# Side-chain choices in a minibinder for an anti-sigma factor antagonist

The starting design is a 65-residue minibinder that lays two helices against a helical face of its target, the anti-sigma factor antagonist from Caldicellulosiruptor.

Starting design: HPLTRAELREDLAEAQRFFAAIEKGYAKALAGDATPENIERRGTFREALRDTREVIEELERKLAQ

Target: MDFEAIIMEGTLILKIKGELDQYNADRYRLRFDMKIVSPEVQKVVIDISELSFMDSSGVGFLVGRFRTAKAFAKELVLVCNSNYINKLLSTCGIEKLIKKYTTIEEALS

Folding the sequences together gives this model.
């Protein structure tokens, strides 16, 4: 799993690539939380469009980051244009908890 | 891939800084009113403290070898 991090005007954009499974969720949990809680960040956009795989551990990872952001009074949203991943998210009901957009532009507006 | 010793030290330093940030947030949540939202926040901080402590301990064990 790889990710890119860009901060623009108080918004942290995290783009995730590859597989989001239990192994990577455990490895990257702290790294994501440290970026989310940075003082200059007020909004977090997690773009999962380029994930090739995600399971229930990956959903738990996303919920966990949302709860961390909320605990620090920060907004967190998802971006995904992948039909495969969007079906997983809908089945798990994550869209009832976390706002999701199709593009980063929509998430920033 | 296994982490190098330099990478382990960097991860430990980051975990320790995050732990301190959580402690500060937890103390603030404990000082505030016991609203349902604040009670949930306290739980989130407690869980994060426990999880981060476990990560710190594991990193310390690896660096002790």
């Amino acid at each position: 799993m790889d990710f890119e991090a860009i901060i623009m005007e108080g918004t942290l954009i995290l783009k995730i690539k590859g597989e989001l499974d239990q192994y990577n969720a455990d490895r990257y949990r702290l790294r994501f939380d440290m970026k989310i809680v940075s003082p200059e960040v007020q909004k977090v956009v997690i773009d999962i469009s380029e994930l090739s795989f995600m399971d229930s551990s990956g959903v738990g990872f996303l919920v966990g980051r949302f709860r961390t952001a909320k605990a620090f009074a920060k907004e967190l949203v998802l971006v995904c244009n992948s039909n495969y991943i969007n079906k997983l998210l809908s089945t798990c009901g994550i869209e009832k908890l976390i706002k999701k957009y199709t593009t980063i532009e929509e998430a920033l507006s | 891939h296994p982490l190098t010793r330099a990478e382990l030290r960097e991860d430990l330093a980051e975990a320790q800084r995050f732990f301190a940030a959580i402690e500060k947030g937890y103390a603030k949540a404990l000082a505030g009113d016991a609203t349902p939202e604040n009670i949930e926040r306290r739980g989130t901080f407690r869980e994060a403290l426990r999880d981060t402590r476990e990560v710190i301990e594991e990193l310390e064990r690896k660096l002790a070898q």

On the binder's first helix, F18 rests against target L30, D33, M34 and V37, and D11 forms a salt bridge with target R31. On the second, F45 meets target A71 and F72, R41 hydrogen-bonds to the backbone of target A71, T44 lies against target R67 and A71, and T52 and V55 touch target L30.

All structures and binding effects come from modelling and scoring interfaces, not from measurement. Each step mutates the template, the best binder so far.

## Step 1

Q: What does F18I+F45R do?

A: Predicted affinity falls. The aromatic rings that cover target M34 and F72 are both gone, and the variant cannot be placed reliably. Either mutation could be responsible.

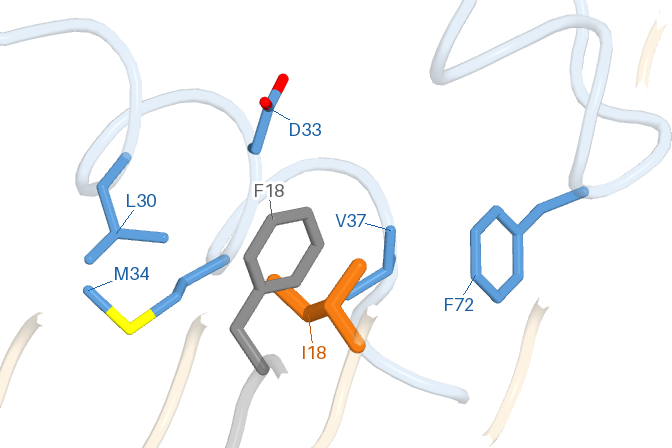
F18I near target L30, D33, M34, V37 and F72, with the old side chain gray, the new one orange and target residues blue. Here and below, any dashes link polar atoms that lie close in one sampled model; the text goes by what most predictions agree on, which may be fewer bonds.

## Step 2

Q: How does D11L+F45H fare?

A: It is a poorer predicted binder, with an uncertain pose. Leucine cannot form the salt bridge to target R31, and histidine offers target A71 and F72 a more polar ring. Both may contribute.

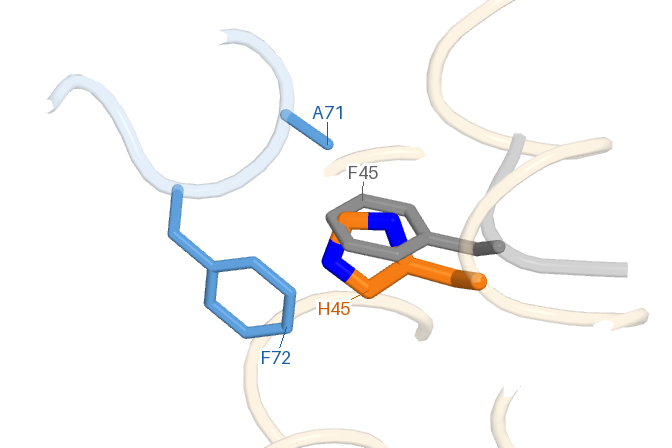
F45H beside target A71 and F72.

## Step 3

Q: What about F45Y alone?

A: The predicted effect is negative. No dependable pose emerges, but tyrosine adds only a hydroxyl, which suggests that the nonpolar spot at target A71 and F72 tolerates extra polarity or length poorly.

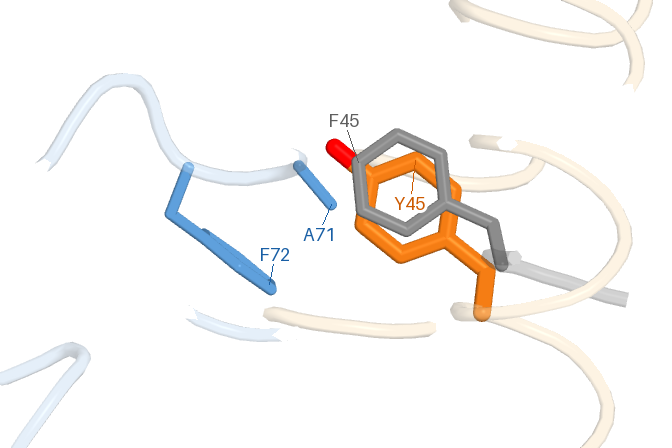
F45Y beside target A71 and F72.

## Step 4

Q: What follows from F18V?

A: The variant is predicted to bind more weakly. Its placement is unresolved, but valine is probably too short to span target L30, D33, M34 and V37 as phenylalanine does.

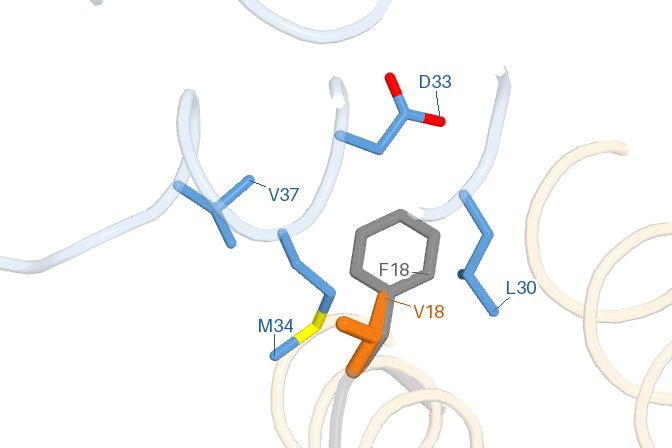
F18V, laid onto the earlier design's pose, with target L30, D33, M34 and V37.

## Step 5

Q: How does I22L compare with the template?

A: It is a better predicted binder and becomes the template. Isoleucine only grazes target F72, whereas leucine settles against it. The two are the same size, so the gain plausibly comes from shape, with leucine branching farther from the backbone.

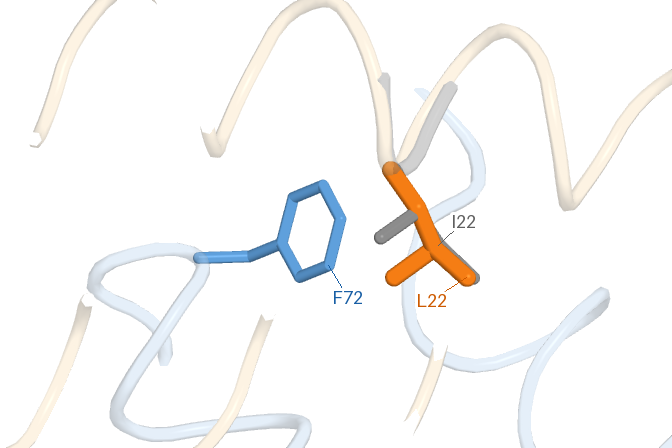
I22L next to target F72.

## Step 6

Q: What is the effect of E14M+F45W?

A: Predicted affinity falls sharply, and the pose is unreliable. Tryptophan may be too bulky for the place F45 occupies at target A71 and F72, though its effect cannot be separated from that of methionine near target R31 and M34.

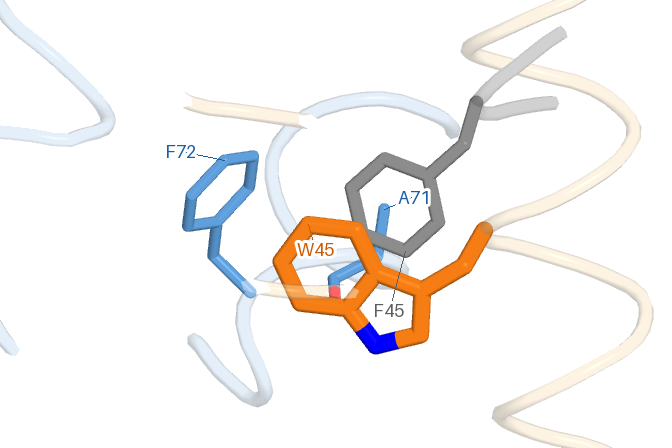
F45W beside target A71 and F72.

## Step 7

Q: What happens with E14I?

A: Predicted affinity rises sharply, and the mutation joins the template. Glutamate only brushes target R31 and M34, while isoleucine sits against target L30 and R31. A nonpolar side chain likely suits the leucine and the arginine's hydrocarbon stem better than a charged one. Elsewhere, binder L3 gains contact with target R27, and binder E10 and D11 form salt bridges with target R31 and R27, respectively.

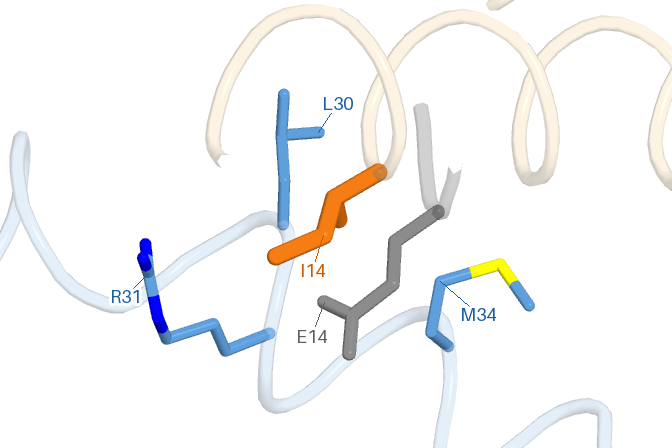
E14I among target L30, R31 and M34.

## Step 8

Q: How does T44Y+V55K fare?

A: The pair is predicted to boost binding, and both are carried forward. In the template, T44 rests on target A71. Tyrosine also covers target R67 and T68, hydrogen-bonding to the latter. Binder position 55 only skims target L30 before and after, so the contacts point toward tyrosine, but neither mutation is tested alone.

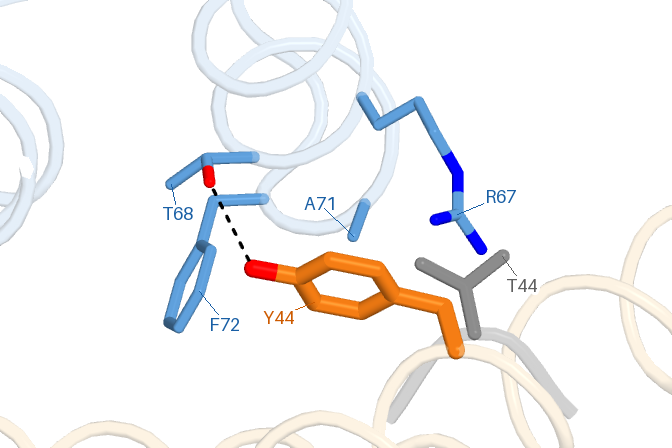
T44Y with target R67, T68, A71 and F72.

## Step 9

Q: What does R17T+Y44F do?

A: Predicted affinity is about the same, so the template stays. Phenylalanine keeps the contacts with target R67, T68 and A71 without the hydrogen bond, hinting that the hydroxyl is dispensable. Threonine still touches target M34. Binder F18 loses target M34 while binder A21 gains target V37 and F72, so offsetting effects are possible.

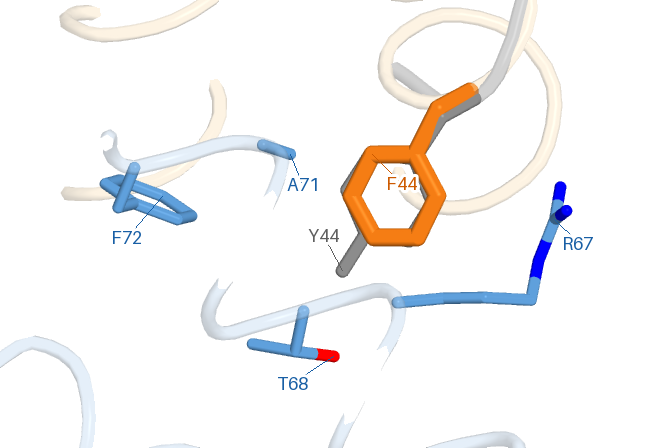
Y44F with target R67, T68, A71 and F72.

## Step 10

Q: What comes of L22V?

A: The predicted effect is neutral, and L22 stays. Valine hardly reaches target F72, but binder K55 now leans on target L30, which may compensate.

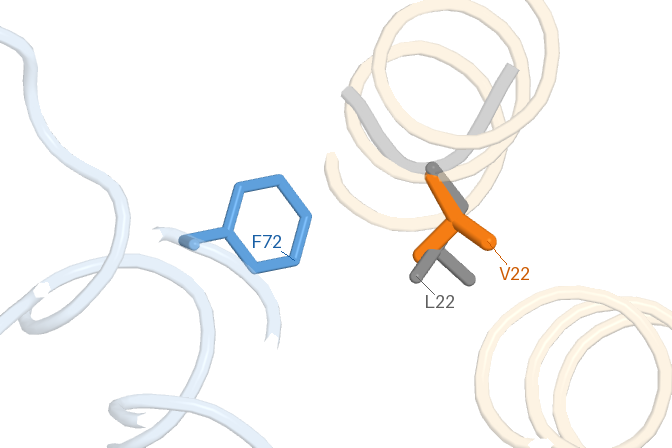
L22V next to target F72.

## Step 11

Q: How does A15V+E47R compare?

A: It is predicted to diminish binding. Valine fits closer to target L30 than alanine does, but E47R removes a salt bridge to target R67 and puts a like charge nearby. Binder L3, I14 and F18 also lose contact with target R27, R31 and T68, respectively. The charge reversal, crowding by valine, or both could be the cause.

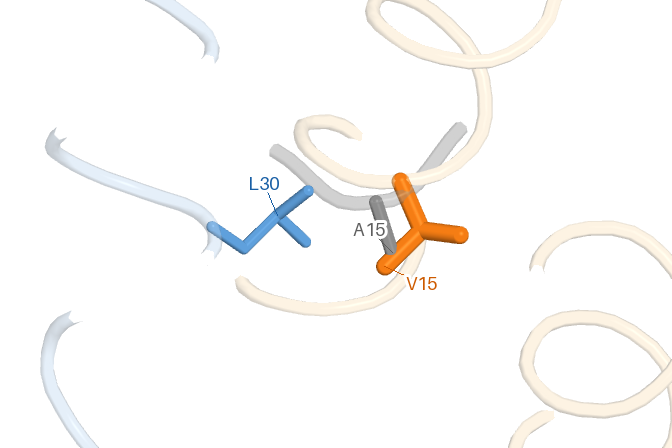
A15V next to target L30.

## Step 12

Q: What is the effect of L3Q?

A: Predicted binding is essentially unchanged, and the template keeps L3. Glutamine gives up this loop residue's contact with target R27, which therefore seems to contribute little.

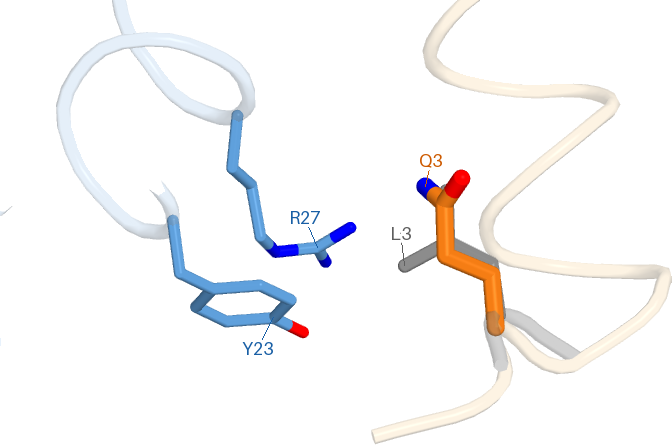
L3Q near target Y23 and R27.

## Step 13

Q: What happens with R17Q?

A: Predicted affinity holds steady, and R17 stays. Glutamine lies against target M34 as arginine and threonine do, so this contact apparently needs no positive charge.

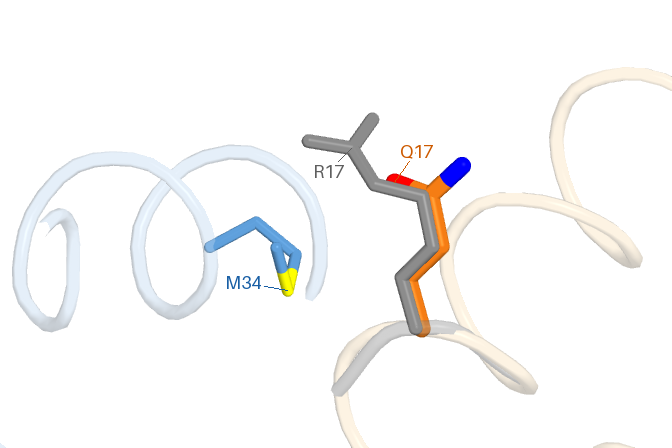
R17Q next to target M34.

## Step 14

Q: How does H1V+R41W fare?

A: It is a far poorer predicted binder. Valine retains little of histidine's contact with target Y23. Tryptophan lies against target K70 and A71 but lacks arginine's hydrogen bond to the A71 backbone, and a new contact from binder K55 to target L30 does not rescue the variant. The lost bond is a plausible cause, though R41W is never tested alone.

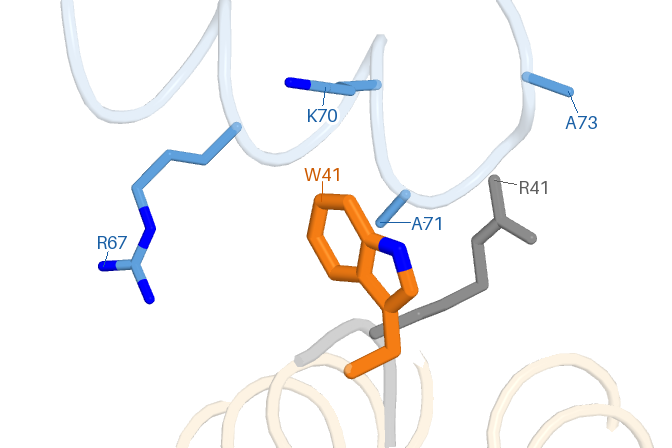
R41W with target R67, K70, A71 and A73.

## Step 15

Q: What does I14L do?

A: Predicted affinity hardly moves, and I14 stays. Isoleucine touches target L30, R31 and M34 in the current template, while leucine keeps only R31. Nonpolar character may matter more here than exact shape.

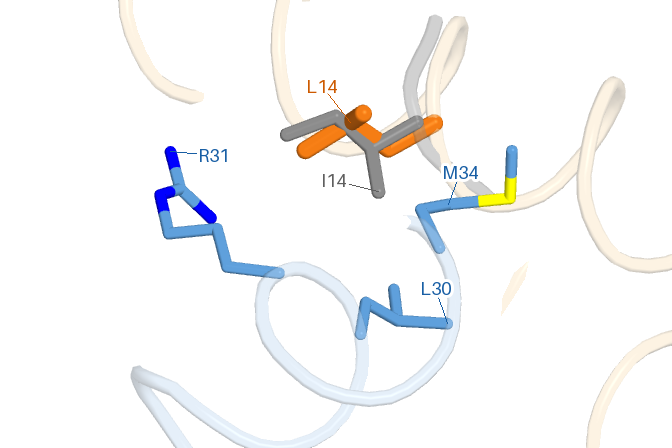
I14L among target L30, R31 and M34.

## Step 16

Q: What about H1Q+I14L?

A: The variant is predicted to bind about as tightly as the template, which is retained. Glutamine lets go of target Y23, and leucine this time meets target R31 and M34, again appearing to be an adequate substitute.

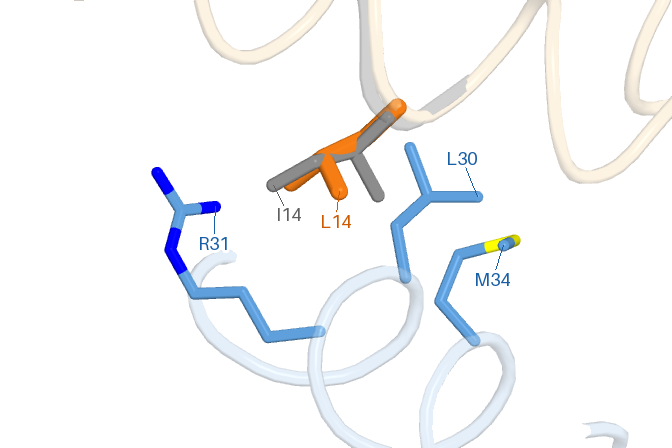
I14L in the double mutant, with target L30, R31 and M34.

## Step 17

Q: What follows from H1F?

A: The predicted effect is neutral, so H1 stays. Histidine's packing against target Y23 gives way to a backbone hydrogen bond with that residue. Together with step 16, this suggests that the binder's first side chain matters little.

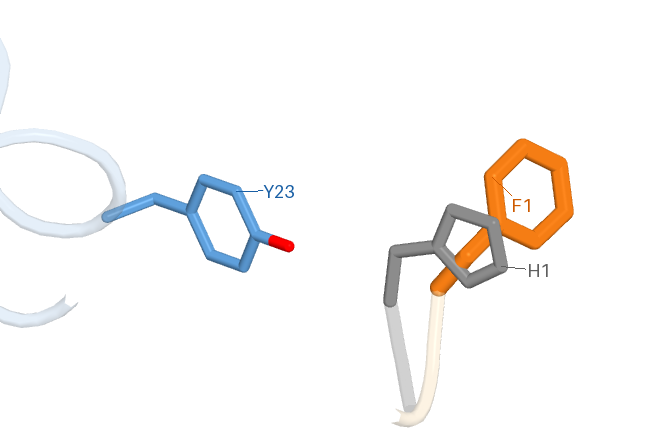
H1F next to target Y23.

## The final design and what the target wants

The best design is the template from step 8. It carries E14I+I22L+T44Y+V55K, has a confidently modelled interface, and is predicted to bind far more tightly than the start.

Final design: HPLTRAELREDLAIAQRFFAALEKGYAKALAGDATPENIERRGYFREALRDTREKIEELERKLAQ

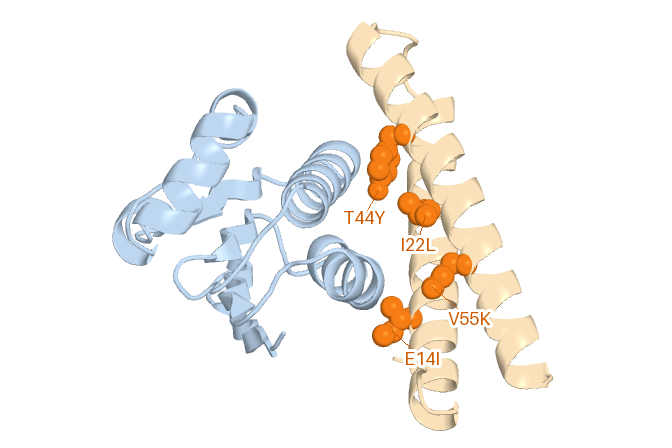
The whole final complex, with the target pale blue, the binder pale orange and side chains that differ from the start as orange spheres.

The predictions favor a nonpolar core over target L30, M34, V37, A71 and F72. On the binder, that means phenylalanine at 18 and 45, isoleucine or leucine at 14, and leucine over isoleucine at 22, where valine is also tolerated. An aromatic ring at binder position 44 appears to suit target R67, T68 and A71, with or without a hydroxyl.

Around that core, the favored designs keep binder D11 paired with target R31, binder E47 with target R67, and binder R41 with the backbone of target A71, although the evidence for each comes from double mutants. Binder positions 1, 3 and 17 are more permissive.

The predictions argue against glutamate at binder position 14, a smaller side chain at 18, and a more polar or bulkier one at 45. With less certainty, they also discourage reversing the charge at 47 or trading the polar links at 11 and 41 for hydrophobic side chains.